# Shaping a nanobody interface on a Fulvivirga thioredoxin family protein

The target is a thioredoxin family protein from Fulvivirga: MEKKIVSDEEFEKVINAHDKVMVKFSADWCGVCKRFAPIYNRLAAEEKYGHINFVEVSAEQAPKTRLKAGVYSLPFFATFEKGALKDKVTSDNKEKVIALLEEL

The starting binder is a nanobody: QVQLAETGGGLVQPGGARTLSCAASESVSSLVAIGWYRQAPGKPRELVAEISQDGDKPYGDSLKGRFTISRDNAANTVNLQMNNLAPEDTALYYCNALGRIRDGGGFYWGQGTQVTVSS

In silico complex, binder last:
């Protein structure tokens, strides 16, 4: 089955291949996560953030990645720099997510 | 809010077996995911095994075969059967669950139960 999101098996490769990674943790049953998806996609397309690799991770299917980022609620956003967790937030507020991006 | 309670820890001899149980304040079949994690002294917490709502059972590296996770709906527990235990399995074992909260989701941890494997 071709996955639409980065799996536990792929995640370490992604954070090691890119200096700056933004991660959105979500689930199909999470309504807030789904409403935030177009916002996240627009942020990922902004030229301003072209140096950041944006990925999405299924909270349900990626327990190792959840643990690494310290996820405690959904939606959840985490930033990784040079393979290490840098910062995180749980929020449906675009401005709090932008704050994470601005610190990367 | 999901509350989790671990039982079954204790001292065990190398090569021995032990079953840990995690009781949940909600039906374990209604949780999106529930499973076991562990933290040895001075080491980061790591996945042991988890059961997702779709039936997948991811295990930590090299633990599948020795450790088996199962759901007991009648007892409302998620159990971890541990076989052929070794000193490196000494750790605080935590239950963790992912549940739905209104329009989002939440993750819950138990207080942990200690398993000590001593020669």

Residues are numbered sequentially along each chain, not by an antibody scheme. All structures and binding effects here are computed, not measured.

The site spans three neighbouring parts of the target: Trp29 through Arg35, the helical stretch from Ala59 to Leu67, and the loop from Val71 to Leu74. The binder's CDR3 reaches all three, while CDR1 meets Trp29 and Glu60, and CDR2 and the framework lie along the helical stretch. Each trial alters the baseline, the best binder so far.

## CDR3 and CDR1 around target Trp29

The first trial puts leucine in place of Gly104, methionine in place of Gly105 and glutamine in place of Phe107. Gly104 only grazes the target, Gly105 hydrogen-bonds to its Leu74 backbone, and Phe107 rests on its Arg66 and Val71 to Leu74. The variant is predicted to lose affinity. Met105 gains packing but loses the backbone bond, and Gln107 makes only a hydrogen bond to target Val71. Lost hydrophobic cover may contribute, though no substitution is isolated.

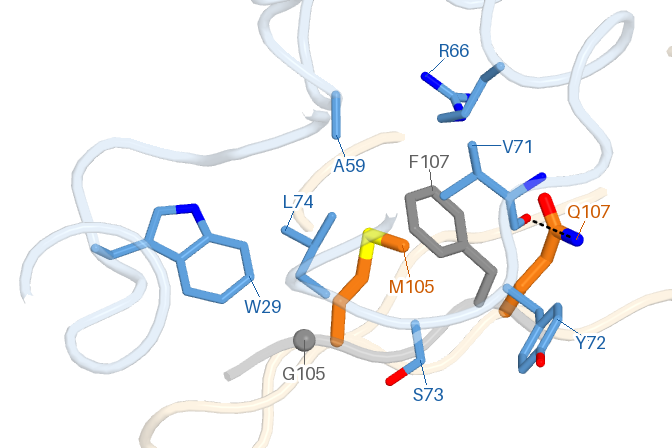
Glutamine in place of Phe107 and methionine in place of Gly105, with old side chains gray, new ones orange, and target residues including Trp29, Arg66 and Leu74 blue. Here and below, any dashes link polar atoms that lie close in one sampled model; the description keeps to bonds found in a majority of the models.

The next trial puts alanine in place of Arg100, which lies against target Trp29. The modelled interaction suffers. Alanine still touches Trp29, but probably covers less of its ring.

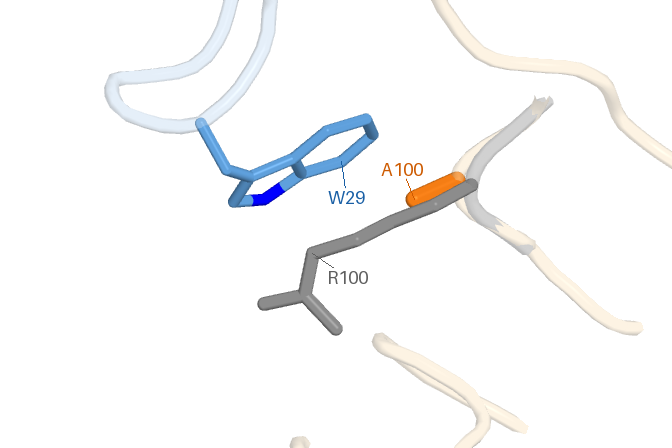
Alanine in place of Arg100, beside target Trp29.

Methionine in place of Arg100 changes the same Trp29 contact. This substitution is expected to make binding weaker. The contact again persists, so length alone seems insufficient; arginine's charged, hydrogen-bonding tip may matter.

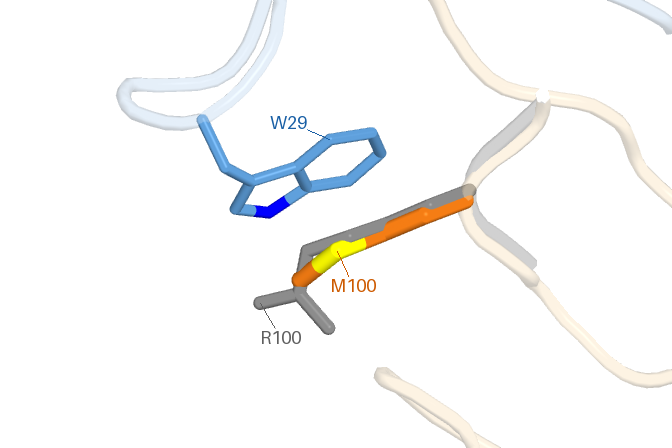
Methionine in place of Arg100, beside target Trp29.

In CDR1, phenylalanine goes in place of binder Val32, which touches target Trp29 and Glu60. The variant gains greatly in predicted affinity and becomes the baseline. Phe32 keeps both partners, and binder Arg100 gains a hydrogen bond to the Trp29 backbone. The flat, nonpolar ring plausibly fits this space more fully than valine.

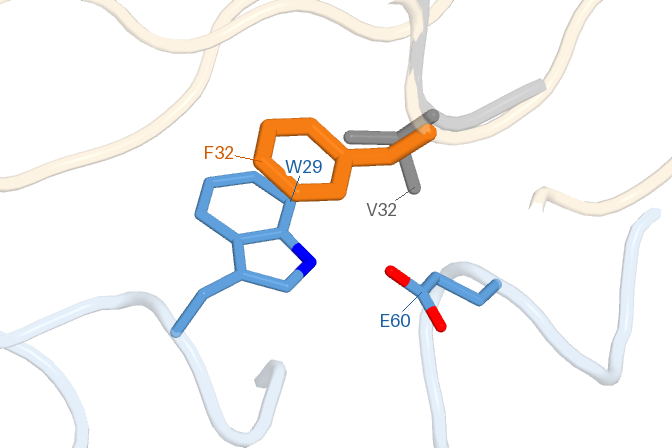
Phenylalanine in place of binder Val32, with target Trp29 and Glu60.

Isoleucine in place of Arg100, leucine in place of Asp103 and tryptophan in place of Gly104 follow. Arg100 engages target Trp29, Gly104 makes little contact, and Asp103 bonds to the target backbone at Gly31 and Val32 while pairing with Arg35. The computed interaction suffers. Trp104 reaches target Val32, Pro75, Ser91 and Asp92, but this apparently cannot offset losing the Arg35 salt bridge and the hydrogen bonds to target Trp29 and Tyr72.

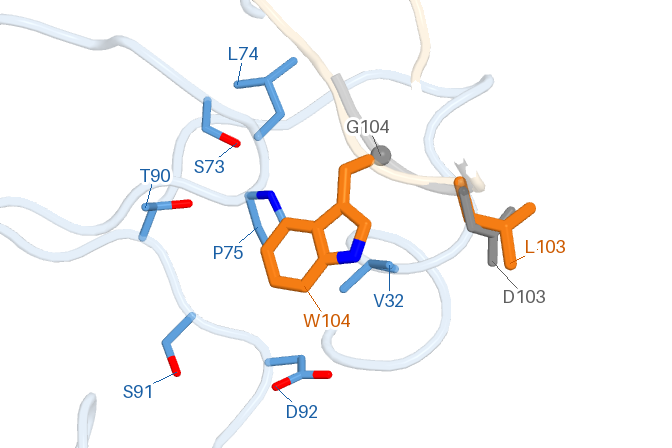
Tryptophan in place of Gly104 and leucine in place of Asp103, with target Val32, Pro75, Ser91 and Asp92.

## The surface between target Trp29 and Glu60

One trial combines aspartate in place of Phe32, threonine in place of Leu98 and serine in place of Asp103. Phe32 and Leu98 share target Trp29 and Glu60, Leu98 also touches Ala59, and Asp103 pairs with Arg35. These substitutions are expected to make binding far weaker. No reliable bound arrangement emerges, so contacts offer no explanation, although an acid beside Glu60 could be repelled.

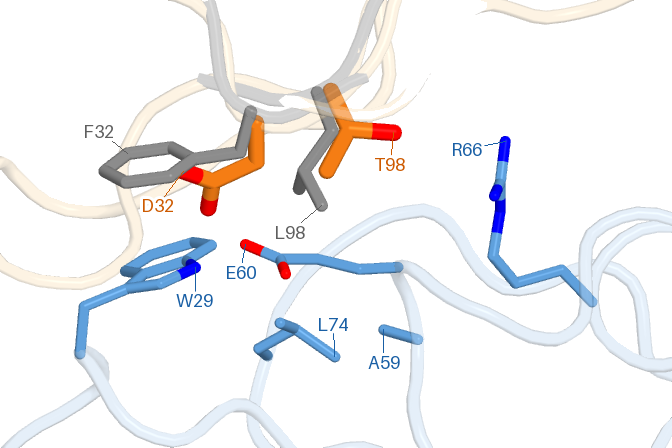
Threonine in place of Leu98 and aspartate in place of Phe32, overlaid on the baseline pose near target Trp29, Ala59 and Glu60.

Next come proline in place of Ala33, serine in place of Tyr59 and asparagine in place of Leu98. Unlike the well-packed Leu98, the first two only skim target Arg66 and Lys64, respectively. Predicted affinity falls steeply. Pro33 meets target Glu60, but Asn98 retains only Trp29, and binder Asp61 loses its salt bridge to Lys64. A polar amide may be a poor replacement for leucine here.

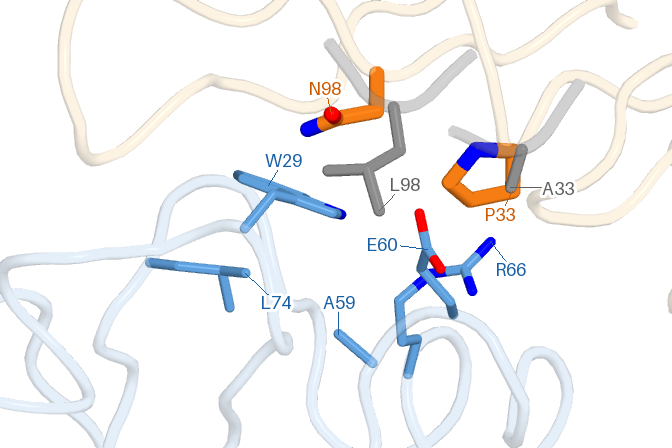
Asparagine in place of Leu98 and proline in place of Ala33, with target Trp29, Ala59 and Glu60.

Another trial puts isoleucine in place of Phe32, arginine in place of Ser52 and threonine in place of Asp56. Phe32 lies on target Trp29 and Glu60, while the other two brush Gln61. The modelled interaction suffers badly. Ile32 keeps both partners and Arg52 bonds to the Glu60 backbone, but binder Asp54 and Asn96 lose hydrogen bonds to the target. The missing ring or a crowding arginine could be responsible.

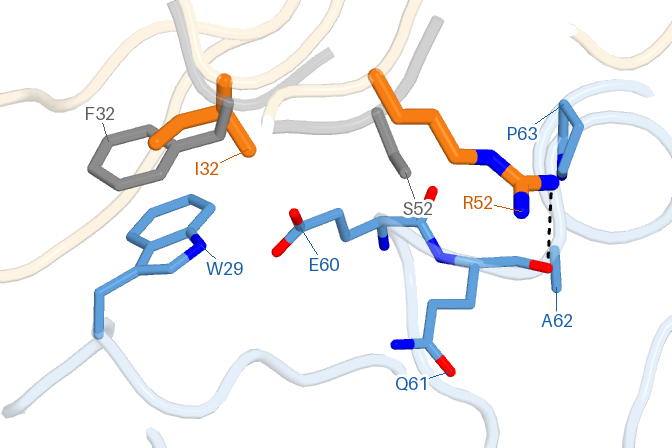
Isoleucine in place of Phe32 and arginine in place of Ser52, with target Trp29, Glu60 and Gln61.

Within CDR3, phenylalanine goes in place of Asn96, serine in place of Leu98 and serine in place of Gly106. Asn96 hydrogen-bonds to target Arg66, Leu98 spans Trp29, Ala59 and Glu60, and Gly106 grazes Tyr72 and Ser73. Binding is expected to be much weaker. Phe96 touches Arg66 without bonding, and Ser98 scarcely reaches Trp29, again suggesting that position 98 needs nonpolar bulk.

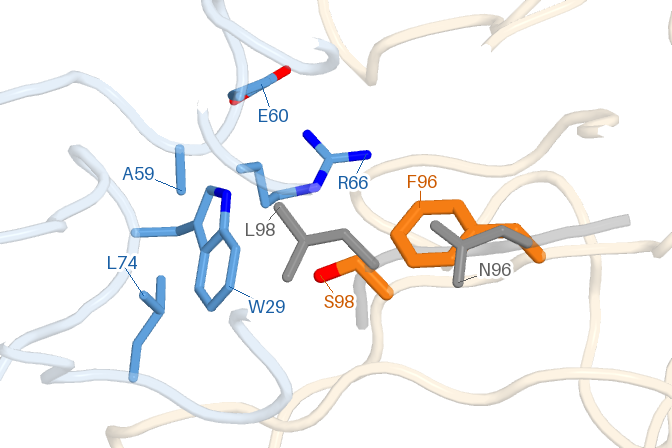
Serine in place of Leu98 and phenylalanine in place of Asn96, with target Trp29, Glu60 and Arg66.

## CDR3 along target Arg35 and the Tyr72 loop

Tryptophan in place of Phe32 comes with tyrosine in place of both Asp103 and Gly105. Their target partners include Trp29, Arg35 and Leu74, respectively. The variant loses much predicted affinity. It cannot be placed confidently on the target; three larger side chains may simply not fit.

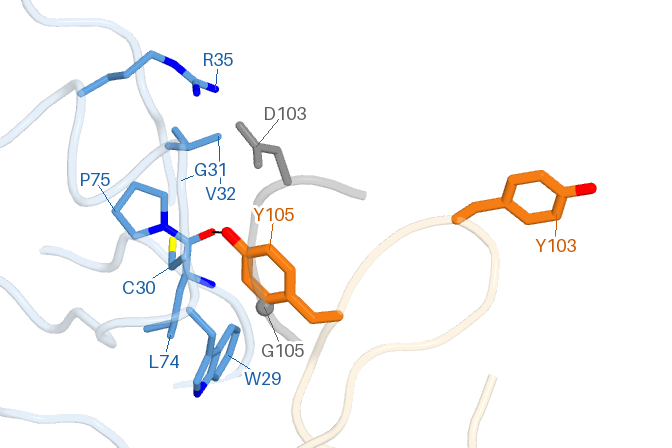
Tyrosine in place of Gly105 and Asp103, with target Trp29, Arg35 and Leu74.

Glutamate in place of Asp103 lengthens the acid that pairs with target Arg35. The computed interaction suffers. The salt bridge and backbone bonds survive, but packing against target Gly31 and Val32 disappears, which may explain the cost.

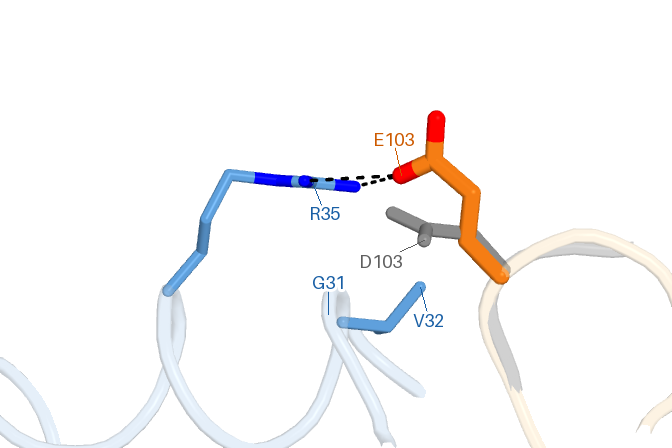
Glutamate in place of Asp103, with target Gly31, Val32 and Arg35.

The following trial puts tyrosine in place of Phe32, asparagine in place of Gly105 and tyrosine in place of Phe107, whose target partners include Trp29, Leu74 and Tyr72, respectively. Together they are predicted to weaken binding greatly. No dependable complex is available to explain this, though burying new polar groups could be costly.

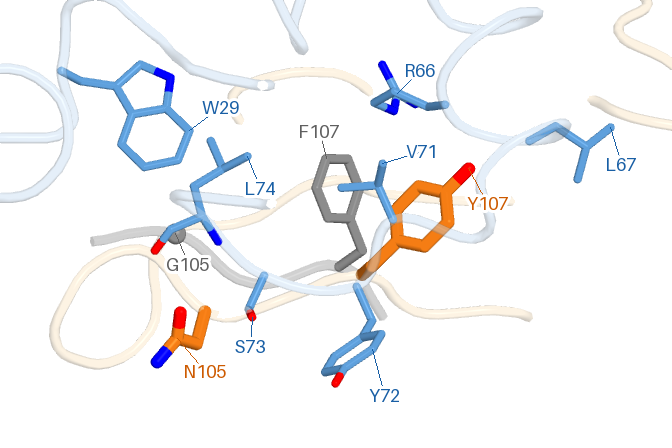
Tyrosine in place of Phe107 and asparagine in place of Gly105, with target Arg66, Tyr72 and Leu74.

Lysine in place of Pro58 is then combined with glutamate in place of Asp103 and leucine in place of Phe107. The old residues meet target Pro63, Arg35 and the Tyr72 loop, respectively. The variant gains predicted affinity, and all three substitutions enter the baseline. Lys58 adds contact with target Gln61, Glu103 keeps the salt bridge, and Leu107 holds Arg66, Val71 and Tyr72 while releasing Leu74. Since Glu103 alone is unfavourable, the gain probably involves the other substitutions.

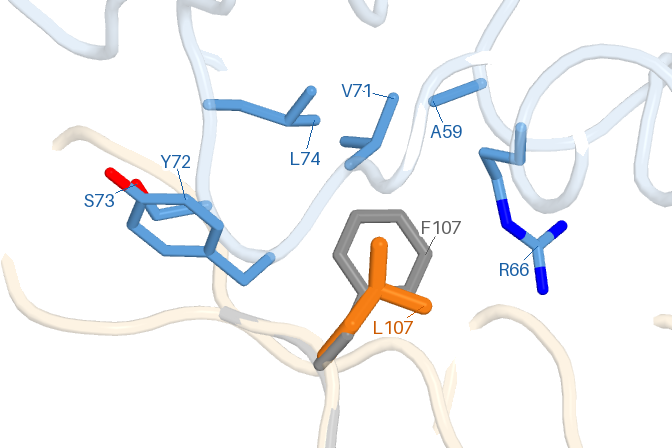
Leucine in place of Phe107, with target Arg66, Val71, Tyr72 and Leu74.

## Target Pro63, Arg66 and the interface rim

Tyrosine in place of Glu50 alters a residue that touches target Pro63 and forms a salt bridge with Arg66. The modelled interaction suffers severely. Tyr50 touches both and hydrogen-bonds to Arg66, but the charge pairing goes, as does binder Asn96's bond to Arg66. A new salt bridge from binder Lys58 to target Glu9 apparently cannot compensate.

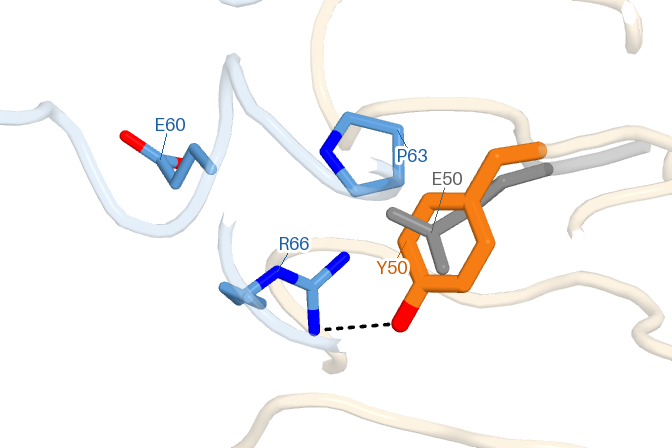
Tyrosine in place of Glu50, with target Glu60, Pro63 and Arg66.

Proline in place of Lys58, which touches target Gln61 and Pro63, restores the starting residue. Binding is expected to be about the same, and the baseline keeps lysine. Proline touches only Pro63, so the Gln61 contact seems dispensable. This points to Leu107, in the company of Glu103, as the source of the earlier gain.

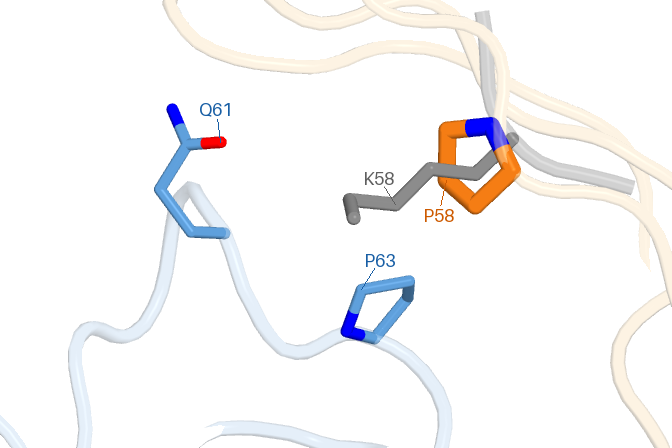
Proline in place of Lys58, with target Gln61 and Pro63.

Next are threonine in place of Lys57, serine in place of Gly99 and alanine in place of Gly106. Lys57 has no lasting target contact, Gly99 grazes target Trp29, and Gly106 skims Tyr72 and Ser73. The variant gains predicted affinity and becomes the baseline. Contacts do not explain this: they are unchanged at these positions, and binder Arg100 even loses its hydrogen bond to Trp29. Replacing two glycines may stiffen CDR3.

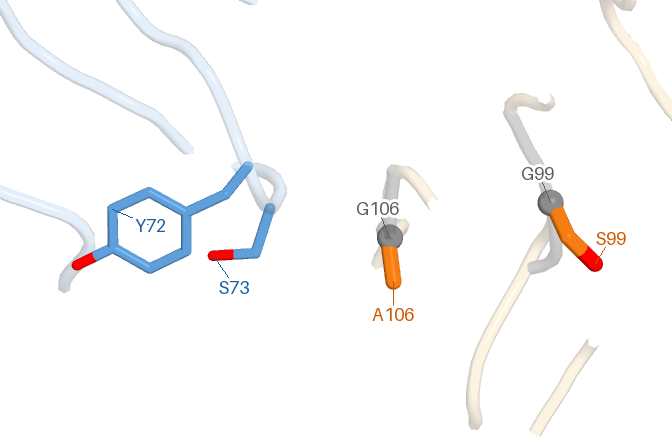
Alanine in place of Gly106 and serine in place of Gly99, with target Tyr72 and Ser73.

Leucine in place of Phe32 comes with glycine in place of Ala33 and aspartate in place of Glu50. Phe32 rests on target Trp29 and Glu60, while Ala33 brushes the Arg66 with which Glu50 pairs. The computed interaction suffers. Leu32 and Asp50 keep their predecessors' partners, but binder Tyr37 and Asn96 lose their hydrogen bonds to Arg66. The shorter acid may draw that arginine out of position, and losing the ring may also count.

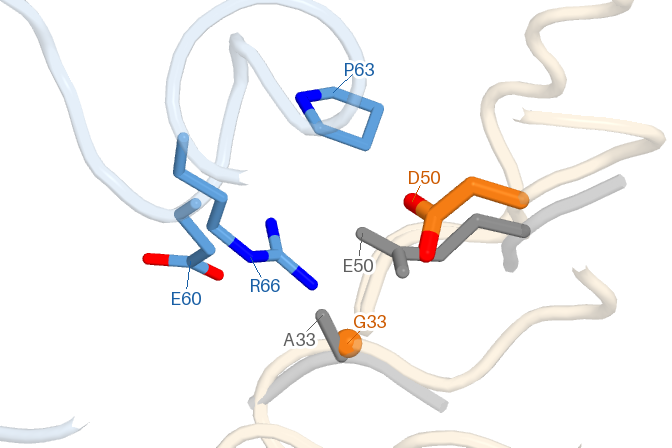
Aspartate in place of Glu50 and glycine in place of Ala33, with target Glu60, Pro63 and Arg66.

## The whole interface

The best design carries Phe32, Thr57, Lys58, Ser99, Glu103, Ala106 and Leu107. Its interface is modelled with confidence, and it is predicted to bind far more tightly than the starting nanobody.

Its sequence is: QVQLAETGGGLVQPGGARTLSCAASESVSSLFAIGWYRQAPGKPRELVAEISQDGDTKYGDSLKGRFTISRDNAANTVNLQMNNLAPEDTALYYCNALSRIREGGALYWGQGTQVTVSS

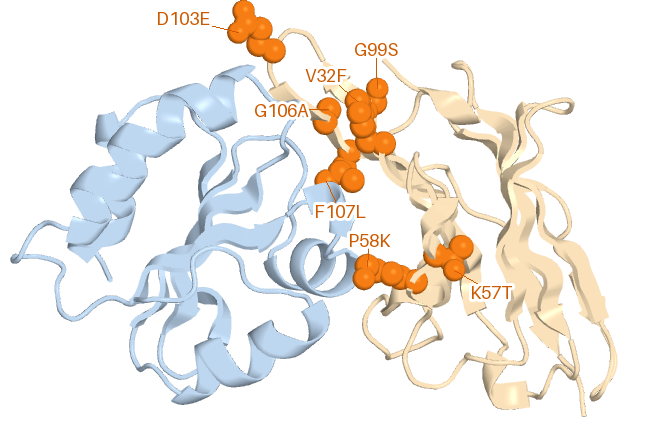
The final complex, with the target pale blue, the binder pale orange and side chains that differ from the start as orange spheres.

The predictions favour nonpolar packing against target Trp29 and Glu60, supplied by binder Phe32, the clearest single gain, and Leu98, with arginine at position 100 also meeting Trp29. Around target Arg66 they favour glutamate at binder position 50, supported by hydrogen bonds from Tyr37 and Asn96. Along CDR3 they favour an acid at 103 facing target Arg35 (aspartate when compared alone), glycine at 105, and leucine or phenylalanine at 107, preserving backbone bonds to target Leu74 and Tyr72.

They disfavour tyrosine at binder position 50 and nonpolar replacements at 100. Polar residues at 32, 98 or 107 and larger ones at 105 also appear best avoided, although that evidence comes only from combined substitutions.